# Side-chain swaps in an antibody Fv modelled against an ABM domain

The starting design was an antibody Fv that sat across a mostly helical face of an ABM domain-containing protein from Bacteroidota. All structures and outcomes described here were computed, and none was confirmed by experiment.

Target sequence: MVIEYIRYQVELSGREAFLAAYTQAAAQLDASPYCLTYQLSECLEEAGQFILRIEWTSAGEHLDGFRKSDLFPAFFAHVKGFFTSIQEMRHYQFIPLHGKKEPAA

Starting design: VH: EVQLVQSGAEVKKPGASVKVSCKASGYTFTSYFMYWVRQAPGQGLEWIGEIFVYFGVTNFNEKFKSRATLTVDTSTSTAYLELSSLRSEDTAVYYCARDPEHDYWGQGTLVTVSS VL: DIQMTQSPSSLSASVGDRVTITCKASQNIDDVVAWFQQKPGKAPKGLIRSADYLESGVPSRFSGSGSGTDFTLTISSLQPEDFATYYCQQYLNFPVTFGQGTKVEIK

Here is the predicted structure of the unmutated complex.
């Protein structure tokens, strides 16, 4: 399992379109056997900056399995308008330093 | 059937430029990367760069970045590599290949640079 | 740059032999390795992607394994058409880099 982080800087005039694009593209992530989870977050300090966190079964299965599947053209069709807004896109190995607390009621 | 058909062999002098074409057929040209790789005589493989066809967005091996240009013509489904300021060390077979793992390759284009 | 080091640089084998070629990456690349076969005067042909995924149309005698830094290509029973040069490639990070090649020759 690897984690992909994609940082976007989206012009504010395109913010709603960006969120709509990823709402639709999520269907292709849901359909992929290689995508385990995905989360989209917006920076509080700088509006229009987003980070997409995707857990993949492996980096190779992301780059080949998803990218070579019929899911990729459909996924890309939704998000292609924001490709040049990518600031960073990297795969990270999970380091077993983590904690989980039960939320307070 | 996926095919990548490259332009013919070229002989150039040092300091000249060369432009190699790679015509794609049998798949959606705009949905894939095109990679360029070269192989000097008796040597291994060396990655030059890539272009994502839909946007024309490129990434290069830093070694070639100042001298290489990658372009596409989507109306003819053709990718191009242009390499300028040629040196004798640039003598190689130049290949186009589809996608990061290079699942389909062109037949190669021999570029010979000699004084 | 991520260096890919193949071992051995060449080997001699007979038809029917089991052949193993290794590739070592200079840093962790997960499973982002491909293997290629190249015959003289021909373009390389993809065999394996994602370290262990067999490309379409590639005979089942070819297999790949490994993750992290150490990778292996295995030919379980060498055939006459398998005498060629084999390359590994990492494609995780730029520049994309290849191993130096392993020439498999007739004994």
């Amino acid at each position: 399992m690897v984690i992909e982080y994609i940082r976007y800087q989206v012009e504010l005039s395109g913010r709603e379109a960006f969120l709509a694009a990823y709402t639709q593209a999520a269907a292709q992530l849901d359909a992929s056997p290689y995508c385990l989870t995905y989360q989209l977050s917006e920076c509080l300090e700088e509006a229009g900056q987003f980070i997409l966190r995707i857990e993949w079964t492996s980096a190779g299965e992301h780059l080949d399995g998803f990218r070579k599947s019929d899911l990729f053209p459909a996924f890309f069709a939704h998000v292609k308008g924001f490709f040049t807004s990518i600031q960073e896109m990297r795969h990270y190995q999970f380091i077993p330093l983590h904690g989980k607390k039960e939320p307070a009621a | 059937e996926v095919q990548l058909v490259q332009s013919g062999a070229e002989v150039k002098k040092p300091g000249a430029s060369v432009k190699v074409s790679c015509k794609a057929s049998g798949y959606t040209f705009t949905s894939y990367f095109m990679y360029w790789v070269r192989q000097a005589p008796g040597q291994g493989l060396e990655w030059i760069g890539e272009i994502f066809v839909y946007f024309g967005v490129t990434n290069f091996n830093e070694k070639f970045k100042s001298r290489a240009t990658l372009t596409v013509d989507t109306s003819t489904s053709t990718a191009y590599l242009e390499l300028s300021s040629l040196r004798s060390e640039d003598t190689a077979v130049y290949y186009c290949a589809r996608d990061p793992e290079h699942d389909y390759w062109g037949q190669g284009t021999l570029v010979t640079v000699s004084s | 740059d991520i260096q890919m080091t193949q071992s051995p640089s060449s080997l001699s084998a007979s038809v029917g032999d089991r052949v193993t070629i290794t590739c070592k990456a200079s840093q962790n690349i997960d499973d982002v390795v491909a293997w290629f076969q190249q015959k003289p005067g021909k373009a390389p042909k993809g065999l394996i992607r994602s370290a262990d995924y067999l490309e379409s149309g590639v005979p089942s005698r070819f297999s790949g394994s490994g993750s992290g830094t150490d990778f292996t290509l295995t030919i379980s029973s060498l055939q006459p058409e398998d005498f060629a040069t084999y390359y590994c490639q990492q494609y995780l990070n730029f520049p994309v880099t290849f191993g130096q090649g392993t020439k498999v020759e007739i004994k």

Numbering is sequential along each chain; antibody residues are marked heavy or light, and unmarked residues belong to the target. Heavy F52, Y54 and F55 gathered around the target's F76, while heavy E101 formed a salt bridge with K68. Light D30 and D31 hydrogen-bonded to the S58–G60 stretch, and light S50 and Y91 to D64. Each variant was built from and compared with the best design so far, the incumbent.

## Variant 1

Heavy D99N + light N28G + light S50L ranked far lower than the start and could not be placed reliably. Light N28 had hydrogen-bonded to Q93, and light S50 to D64 and the G60 backbone. Neither replacement has a polar side chain, although the responsible swap could not be identified.

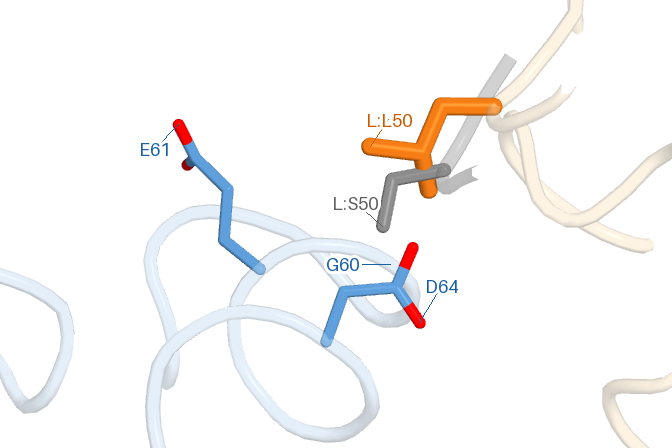
Light S50L near G60, E61 and D64, with the old side chain gray, the new one orange and target residues blue. The close-ups each come from a single predicted structure, whose polar contacts are dashed; a bond that most other predictions lack is treated as absent in the text.

## Variant 2

Light D31E + light V32G also ranked far lower, with no dependable pose. Light D31 had hydrogen-bonded to S58 and the G60 backbone, and light V32 had rested against A59 and L63. Glutamate may overreach those polar partners, while glycine removes the hydrophobic side chain.

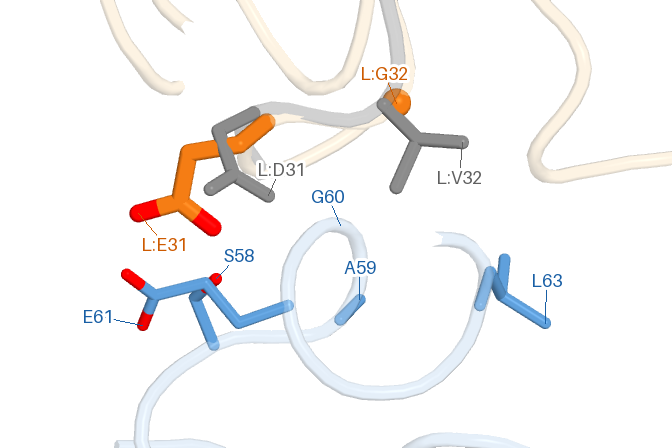
Light D31E + light V32G, laid onto the earlier pose, near S58, A59, G60 and L63.

## Variant 3

With heavy F52I + light D30A + light Y91V, the design ranked far lower, and its placement became uncertain. The original residues had contacted F76, A59 and D64, respectively. Shrinking them together probably withdrew support across the site.

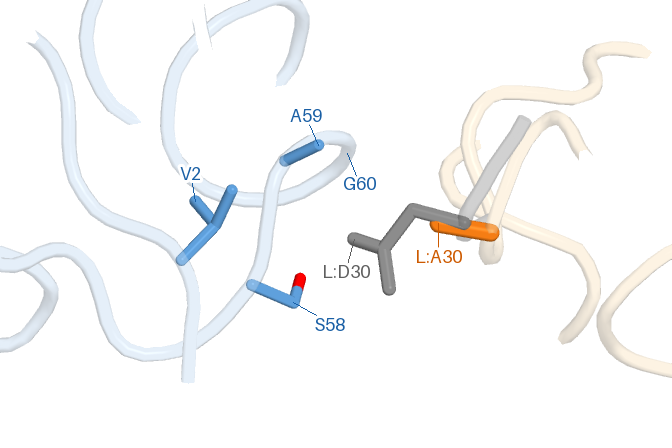
Light D30A near V2, S58, A59 and G60.

## Variant 4

Light V32A + light S50P + light Y91F ranked higher and became the incumbent. The hydrogen bonds from light S50 and Y91 disappeared, but light P50 stayed against G60, and light F91 covered G60, L63 and D64. Light A32 only grazed G60, perhaps leaving the ring room to reach L63.

Light R49 gained a salt bridge to D64, plausibly compensating the carboxylate for its lost partners. Light L92 met H91 and heavy P100 met K68, while heavy E101 lost both its K68 salt bridge and its like-charge proximity to D64. No single swap could be credited.

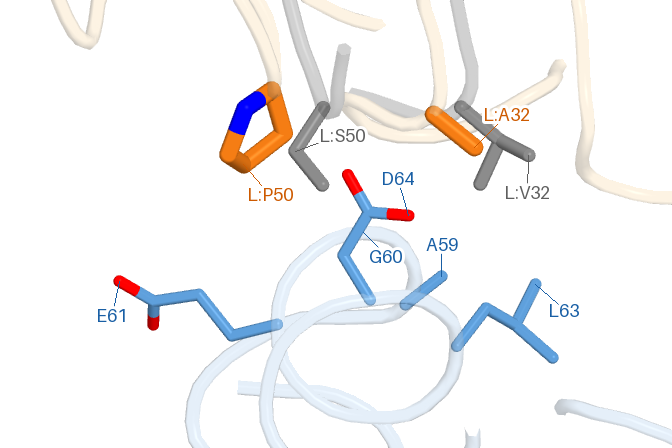
Light S50P + light V32A near A59, G60, L63 and D64.

## Variant 5

Heavy Y54G + heavy F55G + light D31I ranked far below the new incumbent and gave no credible complex. Heavy Y54 had by then lost steady contact, but heavy F55 had covered F76, A77 and K80. Glycine cannot supply that surface, nor can isoleucine reproduce the side-chain hydrogen bonding of light D31.

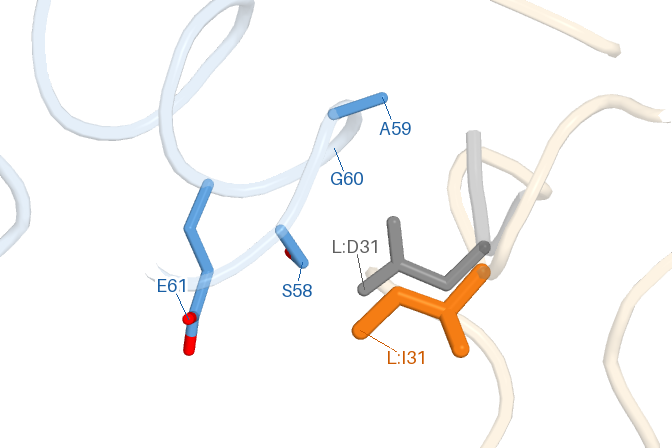
Light D31I, laid onto the earlier pose, near S58, A59, G60 and E61.

## Variant 6

Light R49K + light F94A ranked higher, and both swaps were kept. Light K49 preserved the D64 salt bridge without the arginine's closeness to K68, which may have eased repulsion between positive charges. Light position 94 had no steady contact before or after. Heavy P100 gained contact with R67, and heavy D99 lost its contact with K68.

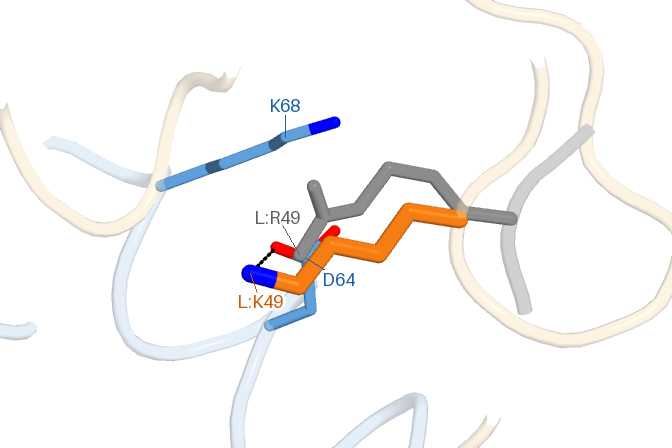
Light R49K near D64 and K68.

## Variant 7

A far lower rank followed heavy Y54F + heavy D99N + light D31K, and the pose was unresolved. Heavy Y54 had lain against K80, whereas heavy D99 had no steady partner. The sharpest chemical change was at light position 31, where a long cation probably suited the G60 backbone poorly.

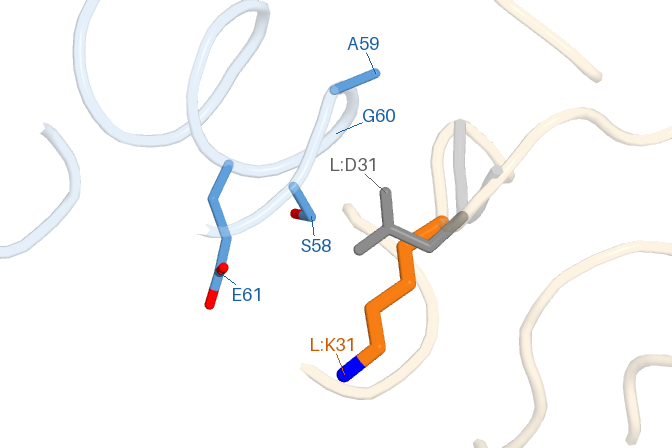
Light D31K near S58, G60 and E61.

## Variant 8

Heavy S31I + light K49R + light F91P ranked far lower. Heavy I31 gained packing against P73 and F76, and light R49 kept the D64 salt bridge. However, light P91 merely brushed L63 where the ring had spanned G60, L63 and D64, and heavy F55 lost F76. These losses probably outweighed the gains.

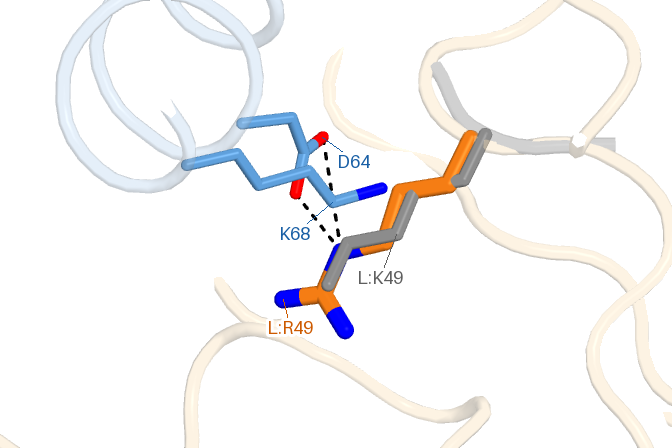
Light K49R near D64 and K68.

## Variant 9

The pair heavy F55I + light D31Y ranked far lower, leaving no trustworthy geometry. Isoleucine replaced a ring that had touched F76 and K80, and tyrosine may have been too bulky for the aspartate's place beside S58 and G60.

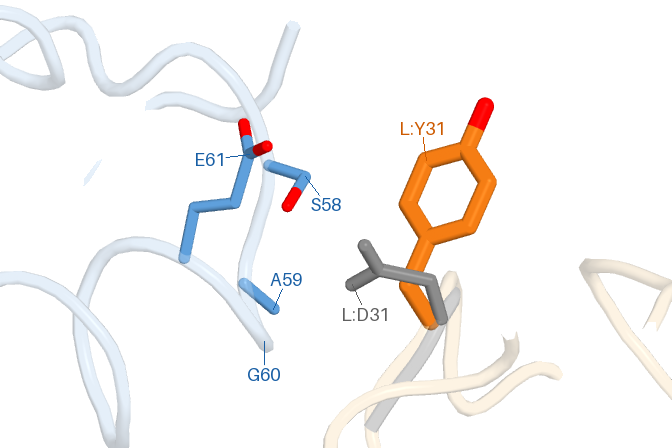
Light D31Y, laid onto the earlier pose, near S58, G60 and E61.

## Variant 10

Heavy F52W + heavy D99R + heavy P100G ranked far lower and could not be positioned with confidence. Heavy F52 had met F72 and F76, and heavy P100 had met R67 and K68. Crowding by tryptophan, positive charge near those basic residues and a looser loop were all possible causes.

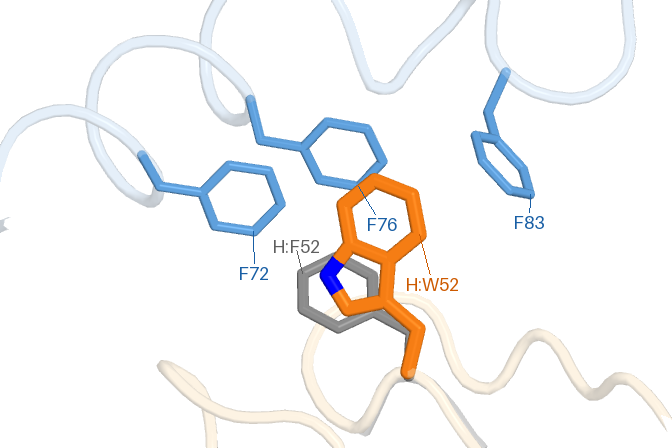
Heavy F52W, laid onto the earlier pose, near F72, F76 and F83.

## Variant 11

Light D31E + light L92I ranked far lower, again without a reliable structure. Both swaps preserve chemical character but alter shape. This suggested that exact reach mattered for light D31 at S58 and G60, for light L92 at H91, or for both.

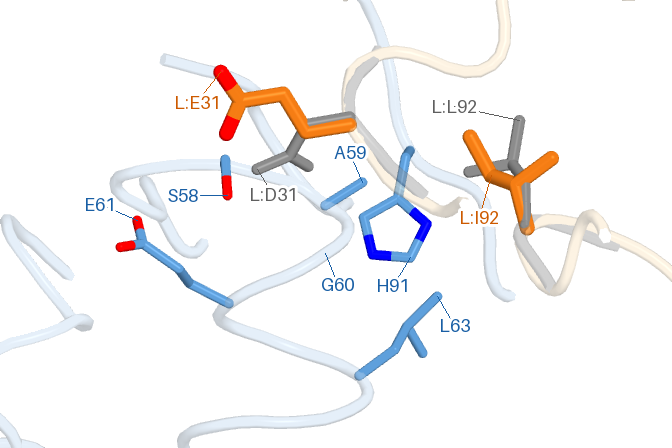
Light D31E + light L92I near S58, G60, L63 and H91.

## Variant 12

Combining heavy F55Q + light D30S + light L92V gave a far lower rank. Heavy Q55 exchanged packing against F76 and K80 for a hydrogen bond to the K80 backbone. Light S30 held A59 but lost V2, and light V92 scarcely reached H91. The new polar contact apparently did not repay the lost packing.

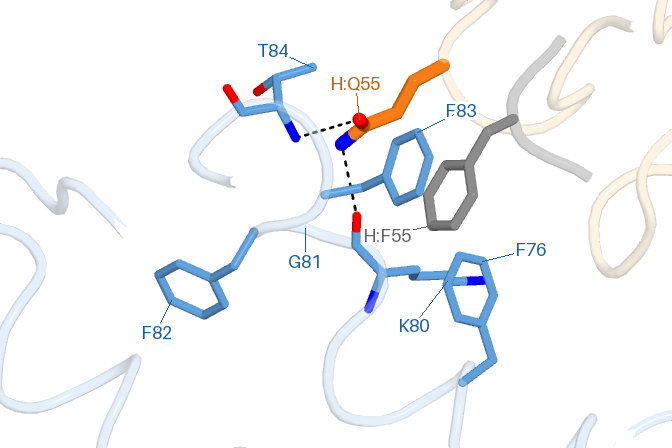
Heavy F55Q near F76, K80 and F83.

## Variant 13

Heavy Y54N + heavy E101D + light L92R ranked far lower, with no settled arrangement. The original residues had leaned on K80, K68 and H91, respectively. The shorter heavy-chain replacements may have fallen short, while arginine brought charge towards nonpolar A59 and L63.

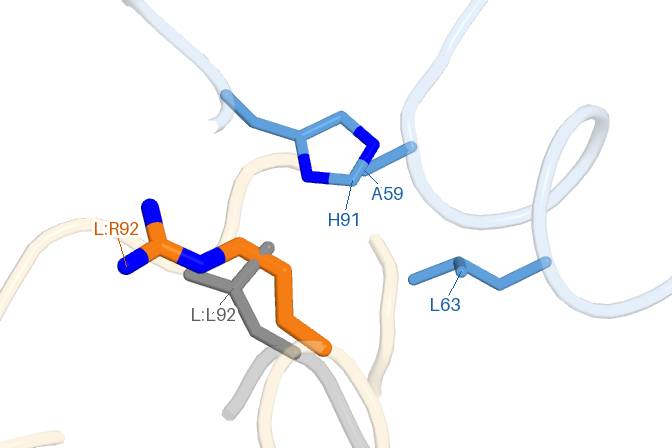
Light L92R near A59, L63 and H91.

## Variant 14

Heavy F29S + heavy F52L + heavy P100S ranked higher and took over as incumbent. Heavy L52 retained F72 and F76, heavy F55 added P73 and A77, and heavy V57 reached F76. Heavy S29 only skimmed D70, while heavy positions 100 and 101 largely released the R67–K68 region. The smaller side chains may have let CDR-H2 settle more closely onto the hydrophobic patch, though their contributions were not separated.

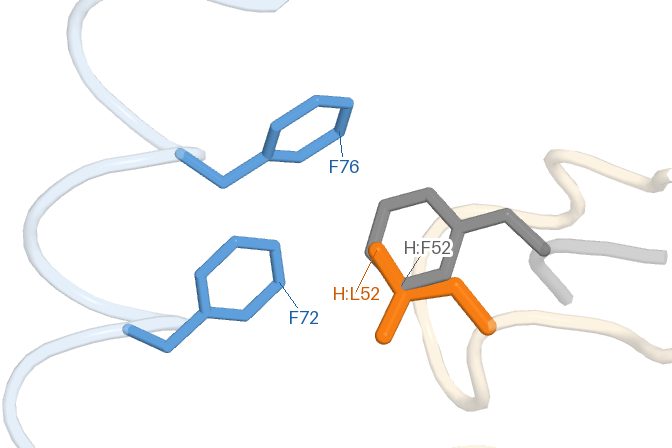
Heavy F52L near F72 and F76.

## Variant 15

Heavy F33V + heavy E50G + light F91V ranked far below that design. The valines made only glancing contact where heavy F33 had covered R67 and F72 and light F91 had covered G60, L63 and D64. The salt bridges from heavy E50 to R67 and light K49 to D64 also vanished. New contacts between light Y53 and E61 evidently did not compensate.

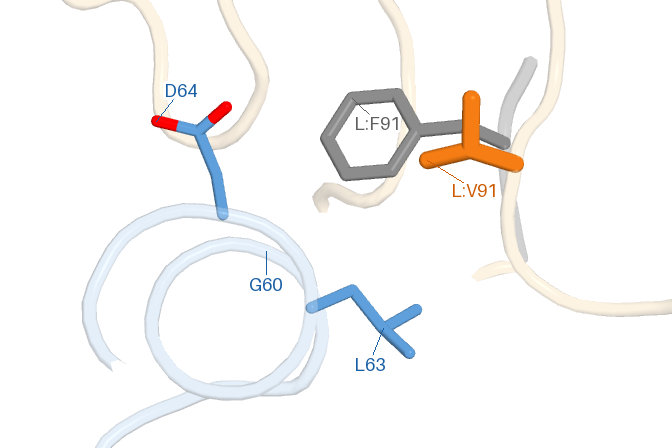
Light F91V near G60, L63 and D64.

## Variant 16

The variant heavy T30D + light D30E + light F91Y ranked far lower. Both light-chain positions kept their partners, and light E30 added S58, so the contacts explained little. Light K49 came close to the like-charged K68, and heavy D30 lost the threonine's faint touch on acidic D70, making repulsion a tentative explanation.

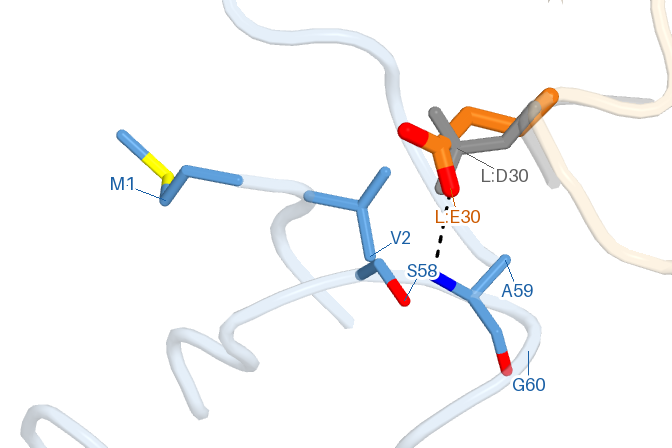
Light D30E near V2, S58, A59 and G60.

## Variant 17

Heavy S31N + heavy F55L ranked lower. Heavy N31 still met P73, but heavy L55, while keeping F76 and reaching F83, lost P73, A77 and K80. Leucine seemed only a partial substitute for the broad aromatic face.

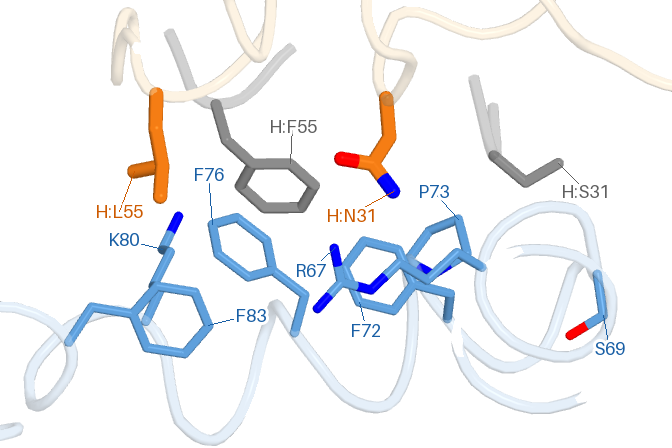
Heavy F55L + heavy S31N near P73, F76, K80 and F83.

## The final design and what the target favors

Variant 14 was the best design overall, ranking far higher than the start with a confidently predicted interface. It carried heavy F29S + F52L + P100S and light V32A + R49K + S50P + Y91F + F94A.

Final design: VH: EVQLVQSGAEVKKPGASVKVSCKASGYTSTSYFMYWVRQAPGQGLEWIGEILVYFGVTNFNEKFKSRATLTVDTSTSTAYLELSSLRSEDTAVYYCARDSEHDYWGQGTLVTVSS VL: DIQMTQSPSSLSASVGDRVTITCKASQNIDDAVAWFQQKPGKAPKGLIKPADYLESGVPSRFSGSGSGTDFTLTISSLQPEDFATYYCQQFLNAPVTFGQGTKVEIK

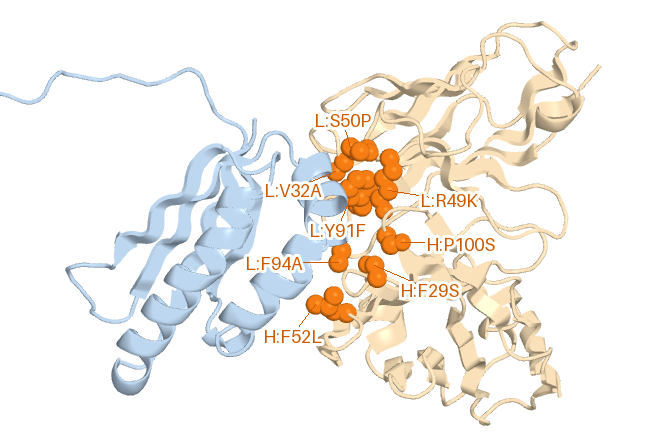
The final complex, with the target pale blue, the binder pale orange and side chains differing from the start as orange spheres.

The predictions favored hydrophobic cover over F72, P73, F76 and F83, supplied by heavy L52, heavy V57 and the ring of heavy F55. Beside this patch, R67 was met by aromatic heavy F33 and acidic heavy E50. Around G60, L63 and D64, the preferred combination was phenylalanine at light 91, compact residues at light 32 and 50, and lysine at light 49 to pair with D64. The S58–G60 stretch favored short aspartates at light 30 and 31, probably because exposed backbone amides at the start of a helix welcome a carboxylate. Light L92 on H91 and light N28 on Q93 completed that edge.

The predictions argued against shrinking the rings at heavy 33, heavy 55 and light 91, replacing light D30, D31 or L92, and possibly bringing positive charge close to K68. Because every variant combined swaps, these preferences remain inferences about individual positions.